The surface covered by the binder is built from a helix, neighboring strands and the loops between them. Greasy side chains lie beside acidic and basic ones, and stretches of backbone are open to hydrogen bonding. It belongs to the leucine-responsive regulatory protein of Alphaproteobacteria, a member of a family of bacterial transcription regulators; the chain used may be only one domain of it. The binder is a nanobody of 119 residues. Every structure and every outcome below was computed, and none has been tested by experiment.

Target sequence: MQENIDLDSFDRRLLALVRRDNLQPARVLAEKVGLSESAVSRRLRRLRDEGVIIADVSVVDPARLRRALTMHVLVEMEREGTAVLDALIDKLTARPEVQAAWYVTGDTDLILYVVVPTMEAYEVFTREMLNDDARVRAFKTLISIREVLPFDPARRALVR

Starting nanobody: EVQLVESGGGVVQPGGSLRLSCAASGSIGSITTMAWYRQAPGKQRELVALISEAGIIYSADSVKGRFTISRVNAKDTVYLQMNSLRPEDTALYYCYMIDNKNRRDAFYWGQGTLVTVSS

In silico complex, binder last:
Amino acid sequence: MQENIDLDSFDRRLLALVRRDNLQPARVLAEKVGLSESAVSRRLRRLRDEGVIIADVSVVDPARLRRALTMHVLVEMEREGTAVLDALIDKLTARPEVQAAWYVTGDTDLILYVVVPTMEAYEVFTREMLNDDARVRAFKTLISIREVLPFDPARRALVR
Amino acid sequence: EVQLVESGGGVVQPGGSLRLSCAASGSIGSITTMAWYRQAPGKQRELVALISEAGIIYSADSVKGRFTISRVNAKDTVYLQMNSLRPEDTALYYCYMIDNKNRRDAFYWGQGTLVTVSS
Repeated sequence: MQENIDLDSFDRRLLALVRRDNLQPARVLAEKVGLSESAVSRRLRRLRDEGVIIADVSVVDPARLRRALTMHVLVEMEREGTAVLDALIDKLTARPEVQAAWYVTGDTDLILYVVVPTMEAYEVFTREMLNDDARVRAFKTLISIREVLPFDPARRALVR
Repeated sequence: EVQLVESGGGVVQPGGSLRLSCAASGSIGSITTMAWYRQAPGKQRELVALISEAGIIYSADSVKGRFTISRVNAKDTVYLQMNSLRPEDTALYYCYMIDNKNRRDAFYWGQGTLVTVSS
């Protein structure tokens, strides 16, 4: 996958603008970047169709929604081969509690980002998905105490 | 297996203080998380305070500034100092710990100690 290869300077400026405020009308964006409204609309459509803009969503303050516990779960897997590993990944990622997951370097193989309503729900999750699974060699729960820097999709630096 | 033994509950007047303690015993690995939960009659169990192995603390907004969690790692013991108690603090208080043994987490709850705040 070759990202950003076909982006020109207008595309990059439009992306920077819509990352900060996606509710701007095309005429406002056109004025800011020096294009016609139709050119802006065509470029934004192409950027969405090509998957450069992957989603158009509202970011909601989770404190206004509900009380949830956030965990980062460090998982070490048994060394059993690719097919077994893929099956475990499919099992883990099918659960809605798992909001993200990464393969990582170091002593841990996988980090899961897990969100649950209660510790009781988390205990059930770990039993079903980790403790009772022979493909899991080890796991450790890191409970998020405080978000020191909350995720902000507009904060990201440009990727080269 | 790990057992948690709580103590320090009782009856106290509003504005009073209590100190809860909870010690872990048995086949302990490495206790990474210690916490206090409470459950008032007819309510769901809620997290009151939590402390990491390194001593980083979370406290619920309802108790912030009044309750202080602490732990002594050498004794596998957690404390909850409860000051300026209010009637709404009346609940069964549960000790909770996460023990990592054999590279897997296990979760333990105490049986609870009752705190009653009434005049």

Residues are numbered sequentially along each chain, not by an antibody scheme. In the starting model, the binder's third loop (CDR3) did most of the work. Its F107 packed against the target's M119, Y122, E123 and T126, while Y96 packed on M119 and hydrogen-bonded to E123. R103 paired with the acidic E76, R104 reached several backbone positions between L130 and V136, and D105 bonded to T141. At the edge, L50 and I56 of CDR2 rested on I145, L50 also touched I143, and the framework residue R45 formed a salt bridge with E120.

## Design 1: N100F

Carrying N100F, a change in CDR3, the binder was predicted to form a far weaker interaction with the target than the starting design did. N100 had used its side chain to hydrogen-bond to the backbone of the target's F139. For F100 the model gave no dependable placement, so the contacts cannot say why the loss was so large. The change was dropped.

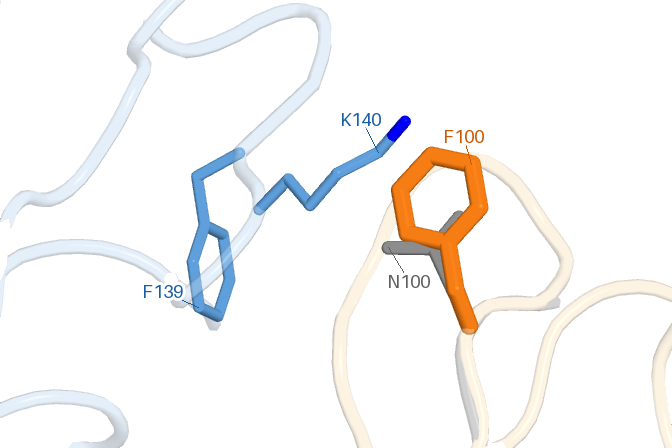
Close-up of N100F, with the old side chain in gray, the new one in orange and the target's F139 and K140 in blue. Each close-up shows one of several predicted models, with close polar atoms joined by dashes; a bond that most other predictions lack is treated as absent in the text.

## Design 2: R104K

Bearing the R104K substitution, also in CDR3, the binder was predicted to bind the target more strongly. The side chain of R104 had bonded to the backbone of L130, N131, D133 and V136. K104 kept all of these except D133, still packed on N131, V136 and F139, and added A138. Lysine preserves the positive charge in a slimmer side chain, which may have settled more easily here, though the contacts alone do not account for the gain. K104 was carried forward in the best design so far.

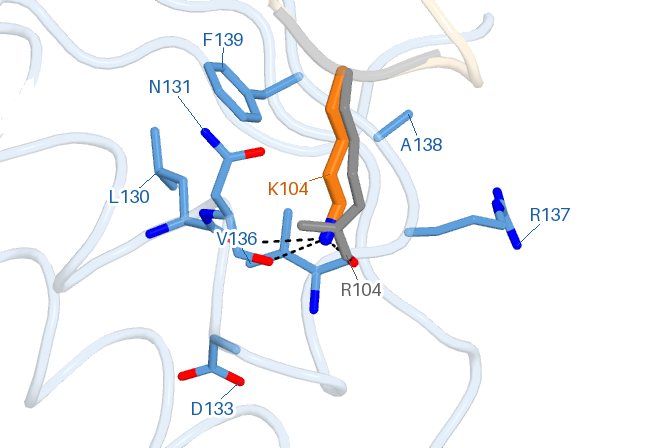
Close-up of R104K, with the target's L130, N131, D133, V136, R137, A138 and F139 drawn.

## Design 3: Y96E

Binding was next examined for the Y96E variant, and the prediction was a large loss relative to the best design so far. Y96, in CDR3, had packed on the target's M119, with the acidic E123 close by. No trustworthy arrangement emerged for E96. A plausible reason is that a second negative charge is unwelcome near E123. Y96 was retained.

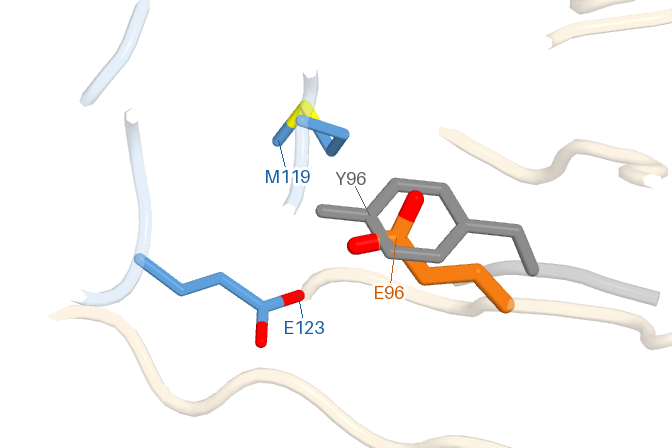
Close-up of Y96E, with the target's M119 and E123 drawn.

## Design 4: F107V

With F107V in CDR3, the interaction was predicted to be far weaker than that of the best design so far. The ring of F107 had packed against M119, Y122, E123 and T126 of the target, and the model could not place V107 with any confidence. Valine is smaller and has no aromatic ring, so it probably could not fill the same space. F107 stayed.

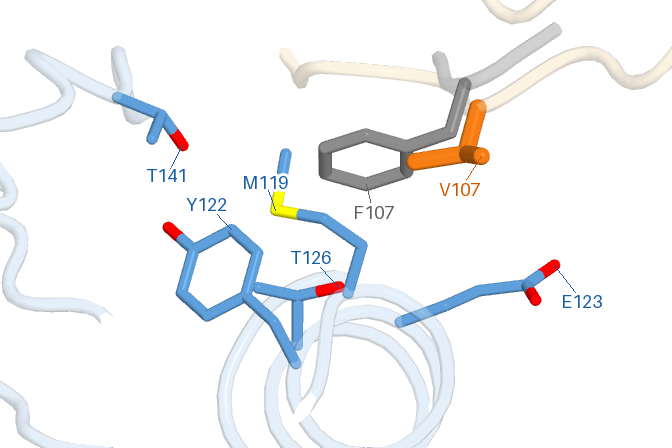
Close-up of F107V, with the target's M119, Y122, E123, T126 and T141 drawn.

## Design 5: Y96R

Bearing the Y96R substitution, the binder was predicted to bind the target less strongly. The contacts would not have suggested this: R96 still packed on M119, as Y96 had, and gained a salt bridge with E123. Opposite charge at this position was evidently not enough in the prediction, and the model does not show what offset it. The change was not kept.

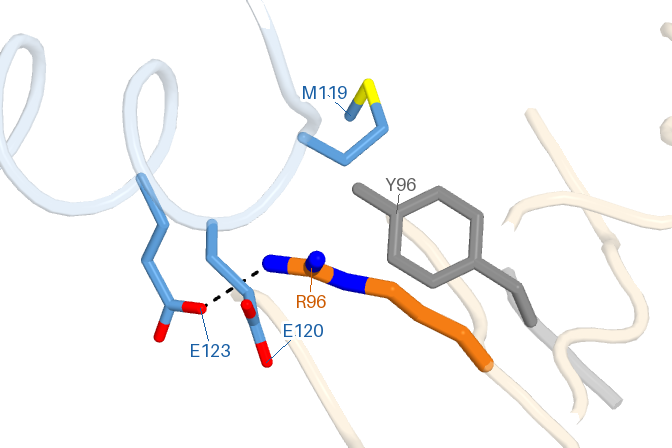
Close-up of Y96R, with the target's M119, E120 and E123 drawn.

## Design 6: Y96H

For the Y96H variant, the predicted result was a gain over the best design so far. H96 kept the packing on M119 and added a hydrogen bond to E123. Nearby, the binder's framework residues Y37 and W109 gained packing on M119 and E123 respectively. Histidine is a smaller aromatic residue than tyrosine and still polar, which may let it serve both the greasy and the acidic neighbor. H96 joined K104 in the best design so far.

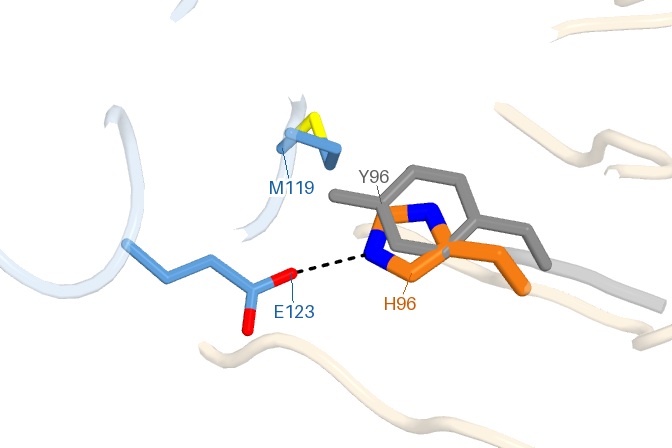
Close-up of Y96H, with the target's M119 and E123 drawn.

## Design 7: D105I

Carrying D105I, the binder was expected to interact with the target more weakly than the best design so far. D105, in CDR3, had packed on F139 and K140 and used its side chain to bond to T141, both to its side chain and to its backbone. I105 kept the packing but lost both bonds to T141, while its own backbone bonded to N131. The loss of a polar side chain beside T141 probably contributed. N100 also lost its bond to F139, and K104 gained one to the backbone of D133. D105 was retained.

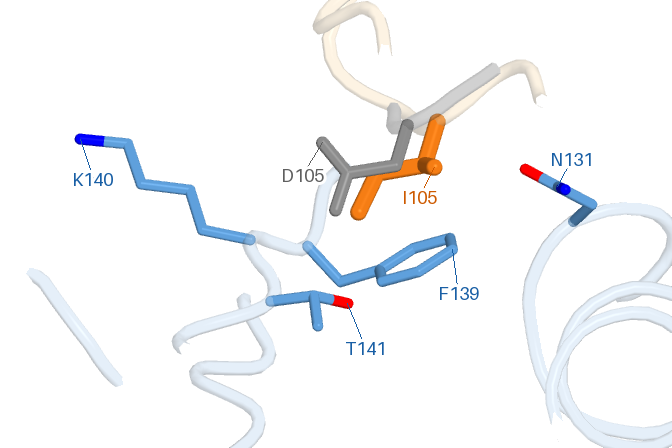
Close-up of D105I, with the target's N131, F139, K140 and T141 drawn.

## Design 8: D105L

Bearing the D105L substitution, the binder was predicted to bind the target far less strongly. L105 also gave up the bonds to T141, and it kept packing only on F139, not K140. Contacts from I98 to I143 and from N100 to F139 disappeared as well. As an inference, another greasy side chain could not replace the polar contacts that D105 had made. The change was dropped.

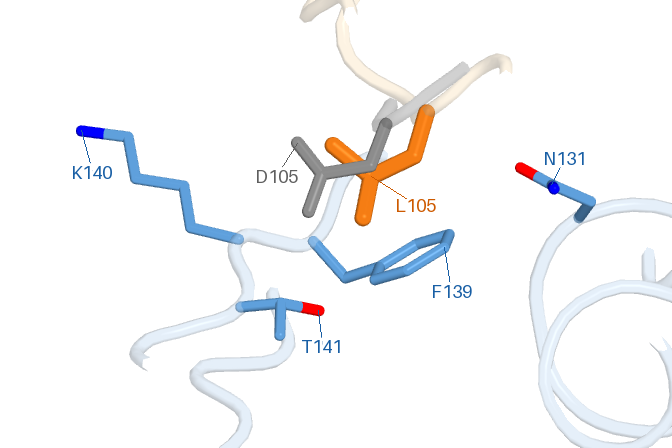
Close-up of D105L, with the target's N131, F139, K140 and T141 drawn.

## Design 9: D105H

Binding was examined for the D105H variant, and the predicted outcome was a loss relative to the best design so far. Here the bonds to T141 survived, and H105 packed on F139, K140 and T141. Elsewhere, however, I98 lost I143, N100 lost F139, and R103 lost its salt bridge with E76. The bulkier ring may have disturbed its neighbors, but the contacts do not settle the matter. D105 remained.

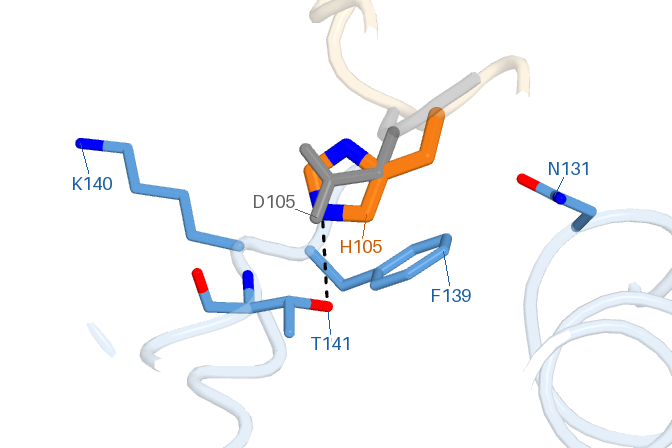
Close-up of D105H, with the target's N131, F139, K140 and T141 drawn.

## Design 10: N100Y

Carrying N100Y, the binder was predicted to interact with the target about as strongly as the best design so far. Y100 gave up the bond to the backbone of F139 and packed on K140 instead, while the framework residue Q44 gained contact with T118. The new packing may have made up for the lost bond. With no gain to justify it, the change was not carried forward.

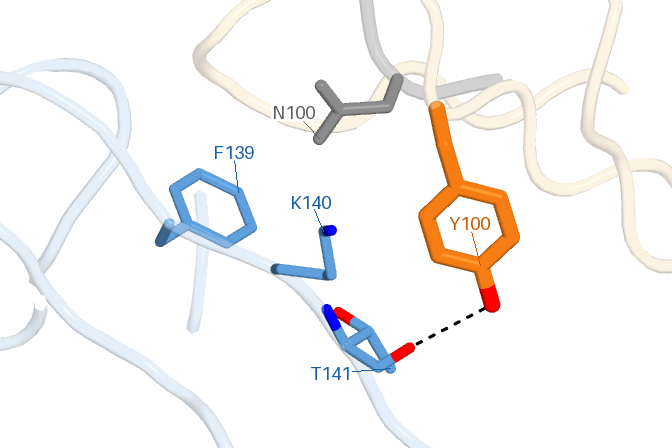
Close-up of N100Y, with the target's F139, K140 and T141 drawn.

## Design 11: Y58F

Bearing the Y58F substitution in CDR2, the binder was predicted to bind the target with essentially unchanged strength. Y58 had packed on I145, and F58 did the same. The two side chains differ only by a hydroxyl group, which made no listed contact with the target, so a small effect is unsurprising. Y58 was kept.

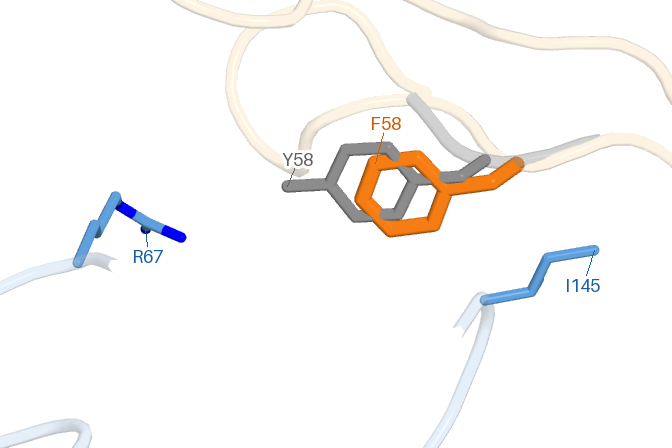
Close-up of Y58F, with the target's R67 and I145 drawn.

## Design 12: L50I

For the L50I variant, also in CDR2, the prediction was rough parity with the best design so far. L50 had packed on both I143 and I145; I50 kept only I143. The side chains are similar in size and equally greasy, which may be why losing one contact cost little. L50 stayed in place.

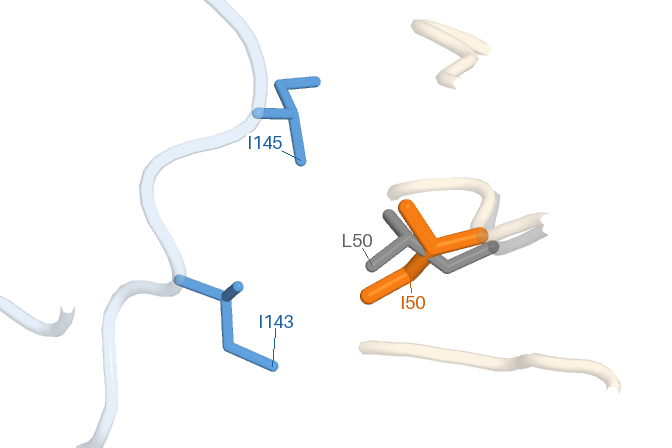
Close-up of L50I, with the target's I143 and I145 drawn.

## Design 13: D105E

Carrying D105E, the binder was predicted to form an interaction that roughly matched that of the best design so far. E105 kept the bonds to T141 and the packing on F139 and K140, and added packing on T141. The contacts of I98 with I143 and of N100 with F139 were lost. Keeping an acidic side chain probably preserved the main role of this position. D105 was nonetheless retained.

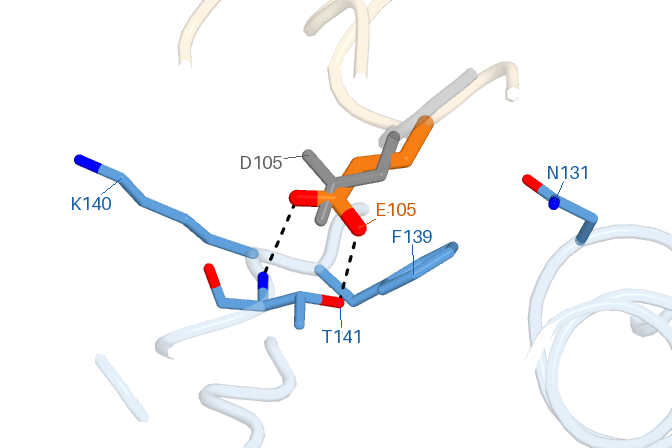
Close-up of D105E, with the target's N131, F139, K140 and T141 drawn.

## Design 14: H96W

Bearing the H96W substitution, the binder was predicted to bind the target less strongly. W96 kept both the packing on M119 and the bond to E123, and even reached I143. In exchange, Y37 and F107 lost their contact with M119, and I98 lost I143. Tryptophan is much larger than histidine and may have crowded these neighbors. H96 was kept.

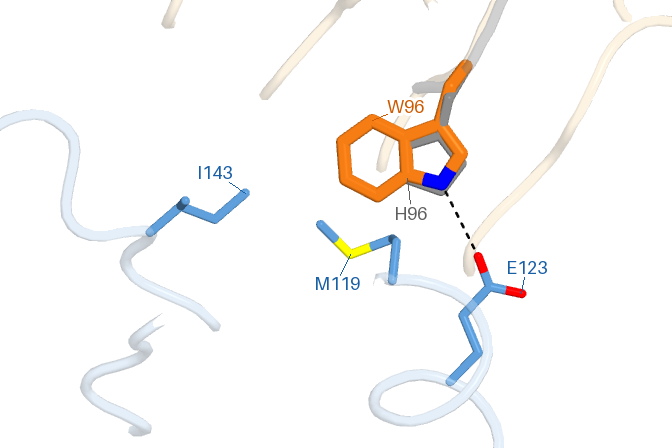
Close-up of H96W, with the target's M119, E123 and I143 drawn.

## Design 15: R103E

Binding was examined for the R103E variant in CDR3, and the prediction was near parity with the best design so far. R103 had paired with E76 but also sat close to R137, which carries the same charge. E103 lost the salt bridge, yet kept the packing on A138 and the backbone-to-backbone bond with F139. Removing the like charge near R137 may have balanced the lost pairing. R103 was retained.

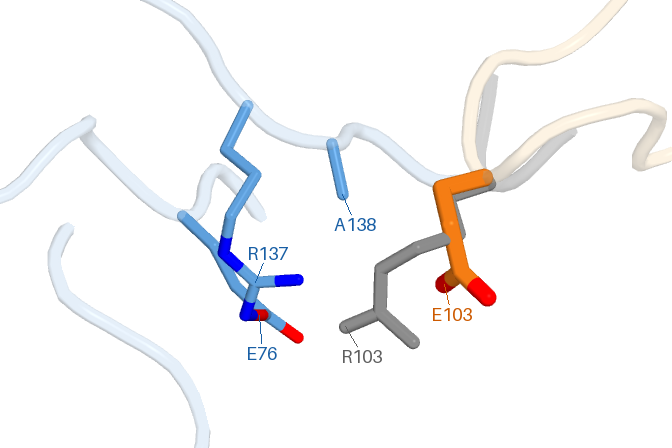
Close-up of R103E, with the target's E76, R137 and A138 drawn.

## Design 16: D105N

Carrying D105N, the binder was predicted to interact about as strongly as the best design so far. N105 kept both bonds to T141 and the packing on F139, but not that on K140. N100 lost its bond to F139, and F107 its contact with M119. Asparagine is close to aspartate in size and still polar, which probably explains the small effect. The change was not adopted.

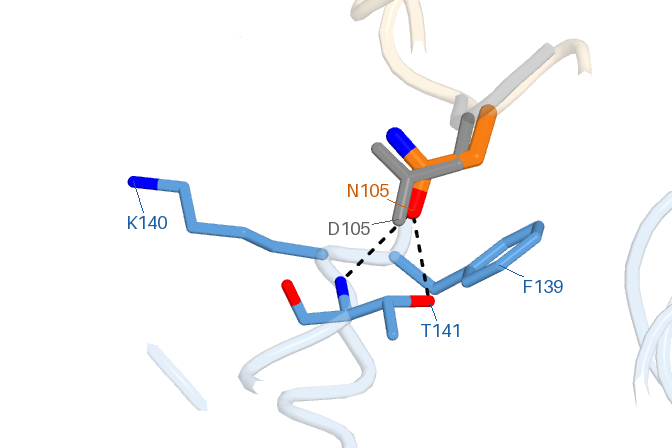
Close-up of D105N, with the target's F139, K140 and T141 drawn.

## The best design overall

The best design overall carried R104K + Y96H, and its predicted binding was far stronger than that of the starting nanobody. Confidence in the modelled interface was only moderate.

Final nanobody: EVQLVESGGGVVQPGGSLRLSCAASGSIGSITTMAWYRQAPGKQRELVALISEAGIIYSADSVKGRFTISRVNAKDTVYLQMNSLRPEDTALYYCHMIDNKNRKDAFYWGQGTLVTVSS

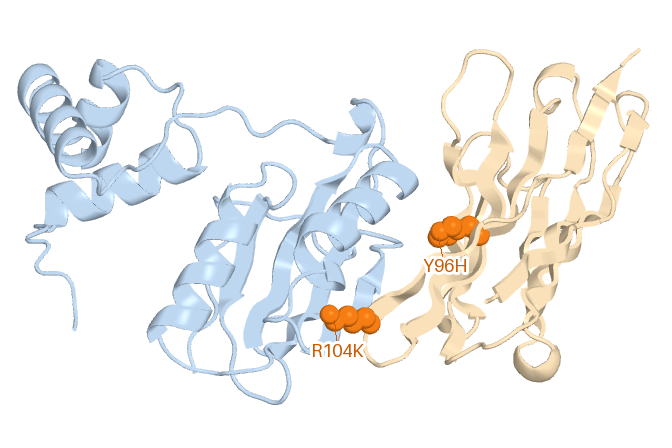
The whole final complex, with the target in pale blue, the binder in pale orange and the side chains that differ from the start as orange spheres.

## What this surface asks of a binder

The predictions favor a CDR3 that combines a greasy anchor with well-placed polar groups. At position 107, a large aromatic side chain is favored over valine, the only replacement tried, against M119, Y122, E123 and T126. At 96, beside M119 and E123, histidine did best. Tyrosine, arginine and tryptophan were all predicted to be weaker, and glutamate was far worse than tyrosine, so an added acid is best avoided there, and a bond to E123 is no guarantee of success.

At 104, lysine was preferred to arginine for reaching the backbone around N131 and V136. At 105, near T141, aspartate, glutamate and asparagine were about equal. Isoleucine and leucine should be avoided, and histidine also lost ground despite keeping the polar contacts.

Other positions appear more forgiving. Arginine and glutamate were nearly equal at 103, as were the closely related greasy or aromatic pairs tried at 50 and 58. Position 100 remains uncertain: phenylalanine fared badly in the starting design, whereas tyrosine held level in a later one, so the two were not tested against the same background.